Student: The target is DmlR, an HTH-type transcriptional regulator from Halopseudomonas laoshanensis: MQLGVDDRDVDPIREAVDLVVRLTSNPPDGLVARKLMPVEQILCATPRYLEAAPTIAHPHDLSAHSCLYLGEQERDNRWQFRKDSEWAEVIVDGRYVANHSEIRLDAVLSDLGVGCLPDFMAREAISQGDVVRVLADWEFQAKYSGQAYVLYPPSRFVVPKFRALIDHLVDGLVEPRT

The starting design is a 75-residue minibinder: MFNIQLNGDDDDDLVDRMRRLLREYGDDVDEDLLRRVIRRLRDFLQRFGGDDDVIHVYYRDRDGRFRRRILRKRR

The predicted pose of the binder on its target:
């Protein structure tokens, strides 16, 4: 039994497939929203750097350290933290400012200071002991943190190849590589 | 029965709708997140895509500008 599908009327993946990627806590109405991954910005440094530097026990201690930050926007060196009911803000300074997190990770790994990195960029280095989190008991109030989604029109959901594409994307980002 | 209709012949109208969506609902996307997404989509195209398949990824970059990446299977 053949279903009433006409090749001239059905061209699901041959034409452009349109995806929107965004970070948000509140995905918009009217689109299908599929979760990709949470993104947390974290502070990391090598143990070697930390052994040679003043102790970091409070966000204000960062003023005595070289801090590696994004540097794309005004006030990217203004770091804000929260722990329970306490707030802290510090204006950081450092030897190296880079907007590309792979370069910032390399600088951190070279003992250049405390770097602000997306958690997924630092995950392998943390698991290997090459870097450690700094001020992990504080909530770092960073830009570019949130839940990442892929968004698409509901009409795409019925296309099997499109669904397979979305599943491939989600599976590769949600689960860590082993 | 699945009848799949693509309204894709007018790229400018679709691009304008995506631009409006991102202006209204978009936070800036970190380039490293975007790079990971692009890598997964390219992997899909290479392994499962046809020669004529195209993926458009819409996002708002760190400068707040609307961007579109176009991915095709490499030959």

How does it sit?

Tutor: Its second strand pairs with the target's backbone from Val17 to Val21. Its second helix lays Val37, Leu41 and Phe44 along a largely hydrophobic surface including target Leu165, His168 and Leu169. All structures and binding changes here are computed, with no measurement to confirm them.

Student: What do tyrosine in place of binder Phe44, tryptophan in place of Phe48 and glutamate in place of Tyr58 do to binding?

Tutor: They are predicted to weaken it greatly, leaving no reliable placement. Tyr58 hydrogen-bonded to target Asp18, which glutamate might repel, though enlarging the rings near target His168 could also matter.

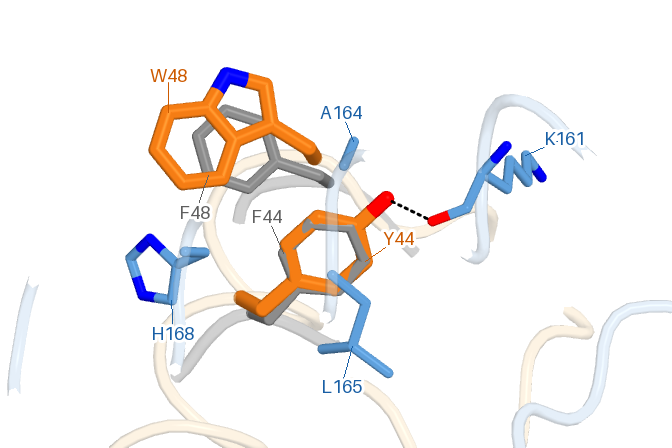
Tyrosine in place of Phe44 and tryptophan in place of Phe48 near target Leu165 and His168, with old side chains gray, new ones orange and target residues blue. Each close-up shows one of several predicted models, with close polar atoms joined by dashes; the description keeps to bonds found in a majority of the models.

Student: Are asparagine in place of Gly26, phenylalanine in place of Leu41 and threonine in place of Phe44 beneficial?

Tutor: No, they are predicted to be very detrimental, and the complex becomes uncertain. Leu41 and Phe44 both covered target Leu165, and small, polar threonine may leave that patch exposed, though no substitution is isolated.

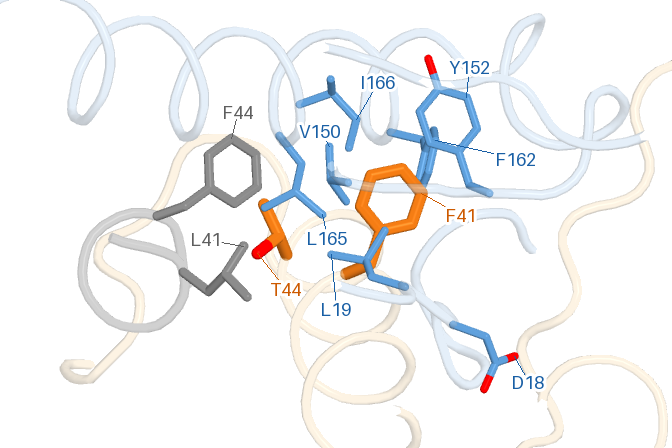
Phenylalanine in place of Leu41 and threonine in place of Phe44, overlaid on the earlier pose near target Leu19 and Leu165.

Student: Does the mutant with proline in place of Arg62 bind more tightly than the template, our best design so far?

Tutor: Yes, it is predicted to, and it becomes the template. The loop loses a salt bridge to target Glu72, but the binder shifts: Leu6 reaches target Phe162, Met18 reaches Ala16 and Leu21 reaches Pro12. Proline's rigidity may favor this new seating.

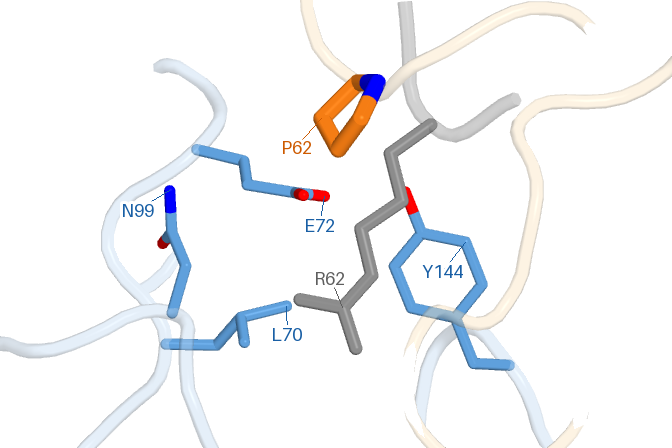
Proline in place of Arg62 near target Glu72.

Student: What do leucine in place of Asn3, tyrosine in place of Leu6, glutamate in place of Asp30 and glutamate in place of Arg40 do?

Tutor: They strengthen predicted binding, and all are carried forward. Leu3 adds hydrophobic contact with target Val20, and binder Ile4 gains backbone pairing with Asp18. Tyr6 keeps leucine's contacts, Glu30 settles against target Leu23 and Tyr144, and Glu40 loses some bonding to His168. Better strand pairing may help, but the credit is shared.

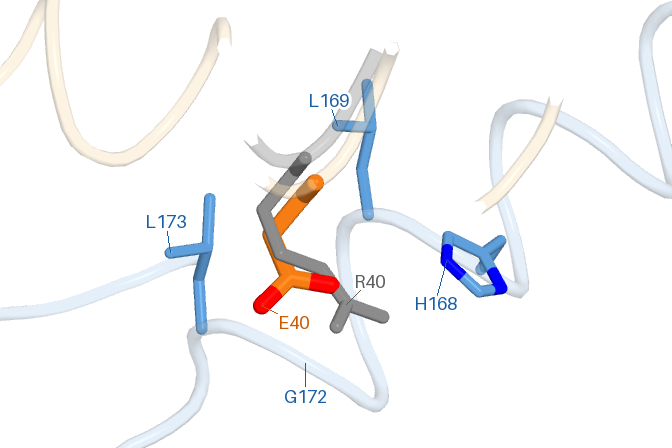
Glutamate in place of Arg40 beside target His168, Gly172 and Leu173.

Student: Is leucine in place of Val29 beneficial?

Tutor: No, it is predicted to be inconsequential. Valine had no lasting target contact, and leucine only grazes target Glu72 and Tyr144, probably burying little.

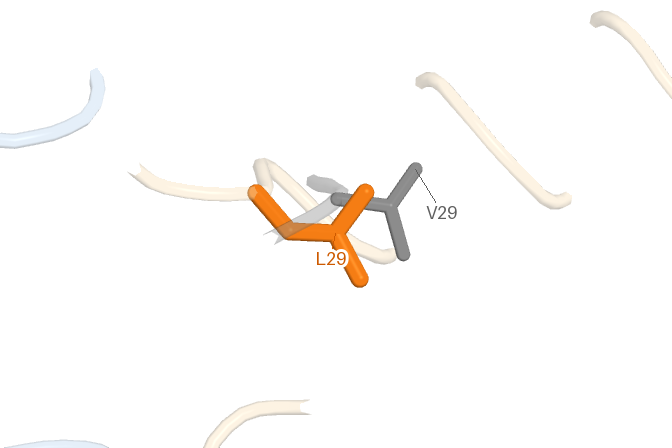
Leucine in place of Val29, with no target residue close enough to draw.

Student: Do phenylalanine in place of Met1, methionine in place of Glu30 and phenylalanine in place of Leu33 tighten binding?

Tutor: No, predicted binding is essentially unchanged. Phe1 keeps methionine's contacts, while Met30 and Phe33 both reach target Val39 and Phe120. The broader hydrophobic contact brings no evident benefit.

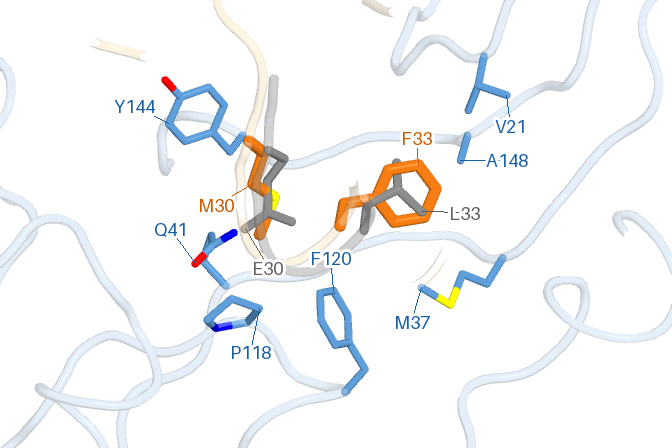
Phenylalanine in place of Leu33 and methionine in place of Glu30 near target Met37, Phe120 and Tyr144.

Student: What does asparagine in place of each of Gln5, Asp32 and Arg35 do?

Tutor: Nothing notable; predicted binding holds steady. Asn32 loses the hydrogen bond to target Ser101, and Asn35 loses arginine's faint contacts. New bonds from Asn5 to target Asp18 and from binder Glu31 to His100 may compensate.

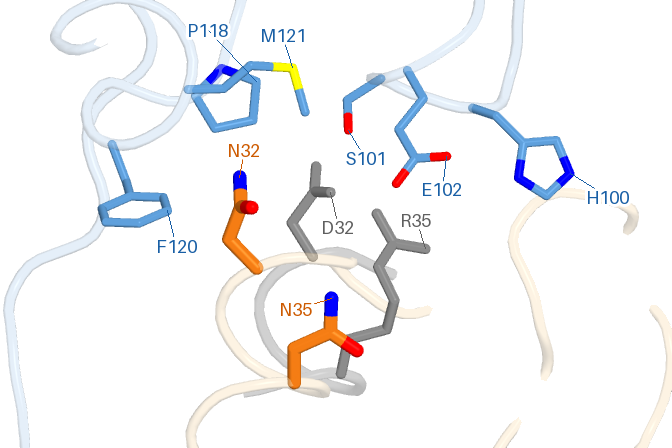
Asparagine in place of Asp32 and of Arg35 near target His100, Ser101 and Pro118.

Student: Does valine in place of Tyr25 help?

Tutor: No, it is computed to make little difference. The ring's contact with target Pro12 goes, but the hydrogen bond to target Arg22 survives because it uses the binder's backbone.

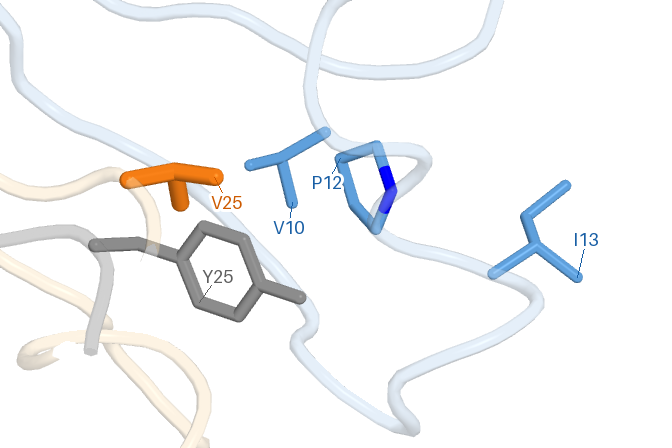
Valine in place of Tyr25 near target Pro12 and Ile13.

Student: Does the mutant with tryptophan in place of Phe44 bind more tightly?

Tutor: No, it is predicted to match the template. The larger ring keeps target Ala164, Leu165 and His168 and adds Lys161, but binder Tyr6 and Ile55 lose Leu165, perhaps cancelling any gain.

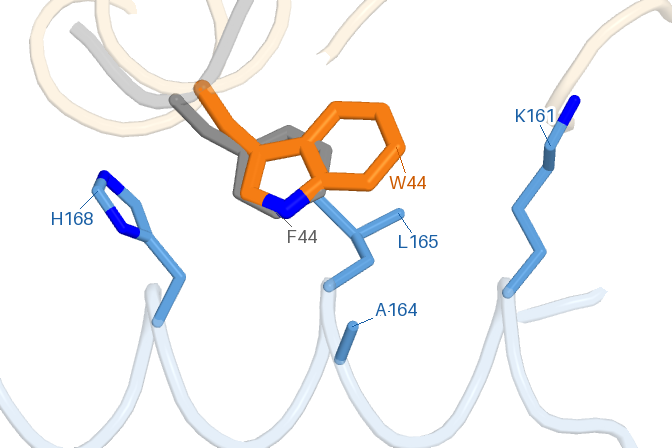
Tryptophan in place of Phe44 against target Lys161, Ala164, Leu165 and His168.

Student: What do arginine in place of Met18, tyrosine in place of Leu21, arginine in place of Glu30 and phenylalanine in place of Leu41 do?

Tutor: Predicted binding holds steady. Arg18 adds a hydrogen bond to target Ala16's backbone, while Tyr21 loses target Ile13 and Arg30 loses Tyr144. Phe41 keeps leucine's contacts with target Leu165 and Leu169, so a ring can fit there in this setting.

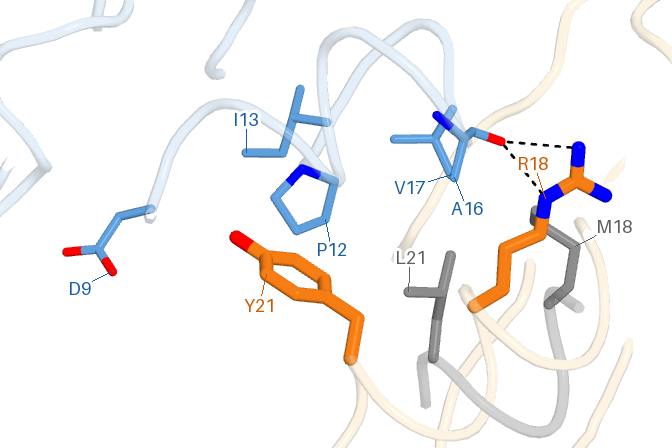
Tyrosine in place of Leu21 and arginine in place of Met18 near target Pro12, Ile13 and Ala16.

Student: Is threonine in place of Asp43 beneficial?

Tutor: No, its predicted effect is negligible. Threonine touches target His168 without aspartate's hydrogen bond, but binder Glu40 gains one, possibly filling the role.

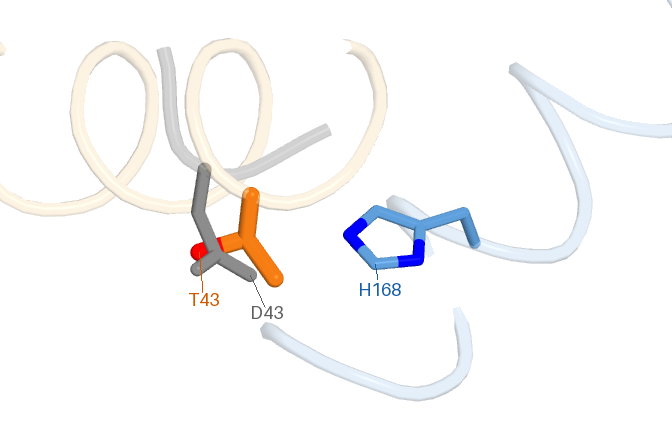
Threonine in place of Asp43 beside target His168.

Student: Do isoleucine in place of Leu21, leucine in place of Arg36 and arginine in place of Asp63 tighten binding?

Tutor: Yes, tighter binding is predicted, making this the template. Ile21 keeps target Pro12 and Ile13, and Arg63 makes no lasting contact. Leu36 retains target Met37 and Phe120, a hydrophobic pair that suits it, and removes a positive charge near target Arg123. That could contribute, although other mutants lose that unfavorable proximity without improving.

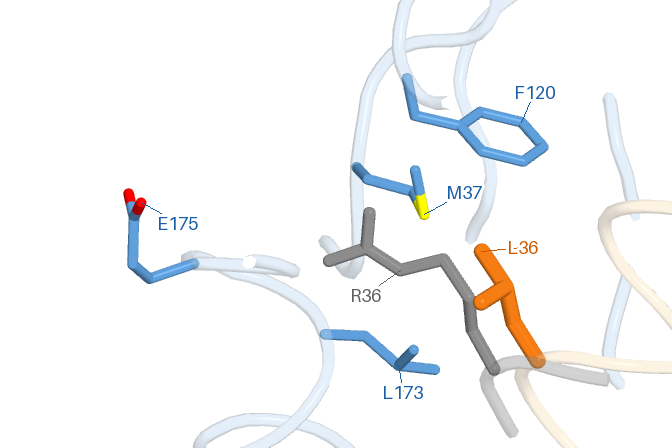
Leucine in place of Arg36 against target Met37 and Phe120.

Student: What do valine in place of Leu3, glutamine in place of Asn7, serine in place of Asp32 and lysine in place of Leu41 do?

Tutor: They sharply weaken predicted binding, and no dependable arrangement emerges. Leu3 touched target Val17 and Val20, and Asp32 bonded to Ser101. The likeliest cause is Lys41, which puts a charge where leucine met target Leu165 and Leu169, but it is not tested alone.

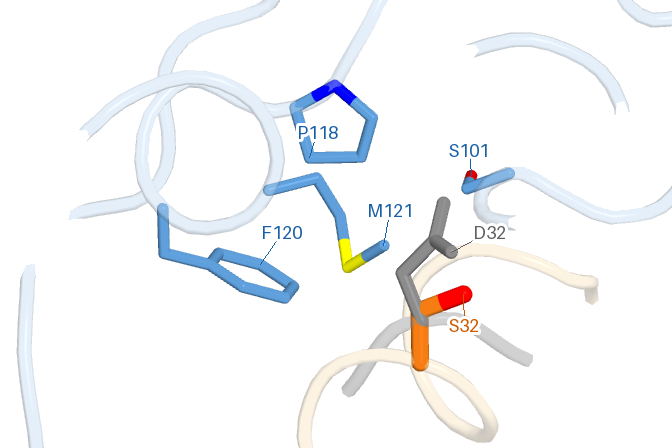
Serine in place of Asp32 near target Ser101, Pro118 and Phe120.

Student: Are leucine in place of Ile4, alanine in place of Gln5, leucine in place of Val29 and tyrosine in place of Phe44 beneficial?

Tutor: No, they are predicted to be detrimental. Alanine cannot make glutamine's hydrogen bonds to the backbone of target Ala16 and Asp18, a plausible cost. The others keep their contacts, though Tyr44 appears in an earlier weakened mutant too.

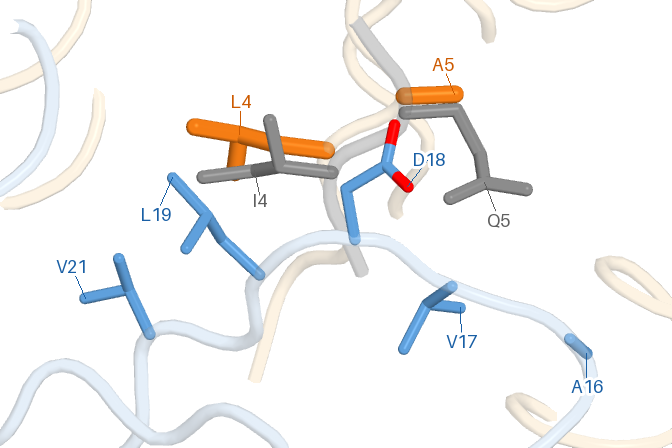
Leucine in place of Ile4 and alanine in place of Gln5 along target Ala16 to Leu19.

Student: Does the mutant with glutamate in place of Leu14 bind more tightly?

Tutor: No, computed binding is about the same. Either side chain only brushes target Ala16, and a new salt bridge from binder Arg63 to target Glu72 brings no clear gain.

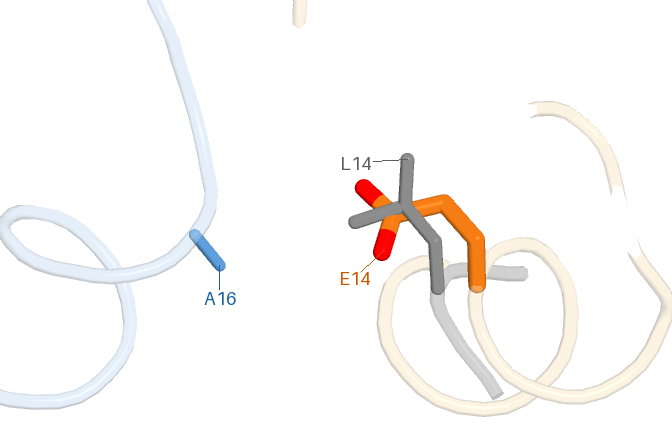
Glutamate in place of Leu14 near target Ala16.

Student: What do glutamine in place of Arg17, lysine in place of Leu33, arginine in place of Leu36 and tyrosine in place of Glu40 do?

Tutor: They greatly weaken predicted binding. Gln17 still touches target Ala16, and Tyr40 trades target Leu173 for Leu169. Lys33 loses target Met37 and Ala148, and Arg36 also loses Met37. Two charges probably suit this hydrophobic patch poorly, though earlier templates tolerate Arg36.

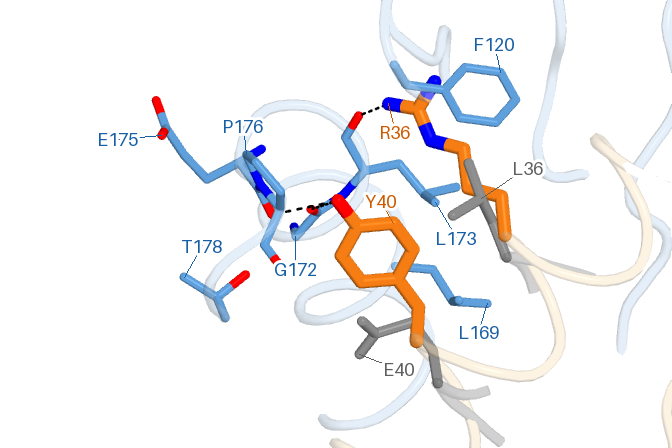
Tyrosine in place of Glu40 and arginine in place of Leu36 near target Phe120, Leu169 and Gly172.

Student: Which design is best overall?

Tutor: The one carrying Leu3, Tyr6, Ile21, Glu30, Leu36, Glu40, Pro62 and Arg63, predicted to bind far better than the start: MFLIQYNGDDDDDLVDRMRRILREYGDDVEEDLLRLVIRELRDFLQRFGGDDDVIHVYYRDPRGRFRRRILRKRR

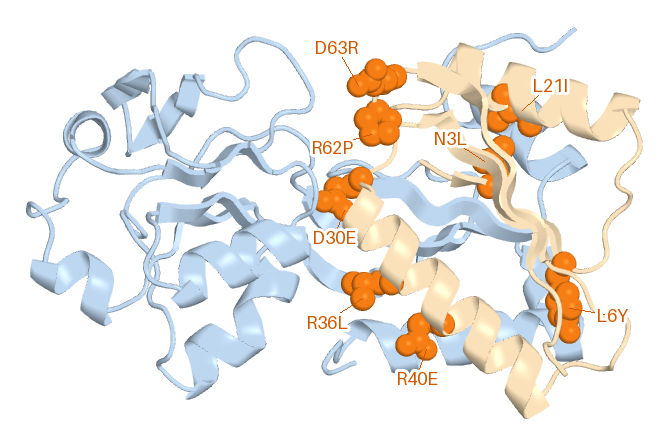
The final complex, with the target pale blue, the binder pale orange and side chains that differ from the start as orange spheres.

Student: What does this target want from a binder?

Tutor: The predictions favor pairing the binder's first strand with target Asp18 to Val21, with hydrophobic Leu3 beside it and a hydrogen-bonding amide at position 5. They favor proline in the loop at 62. On the second helix, they favor hydrophobic residues at 33 and 36 against target Met37 and Phe120, leucine or phenylalanine at 41 against Leu165 and Leu169, and phenylalanine or tryptophan at 44 beside His168. Binder positions 14, 25, 29 and 43 tolerate the changes tried. Judging from combined substitutions, avoid lysine at 33 or 41, alanine at 5, and threonine or tyrosine at 44.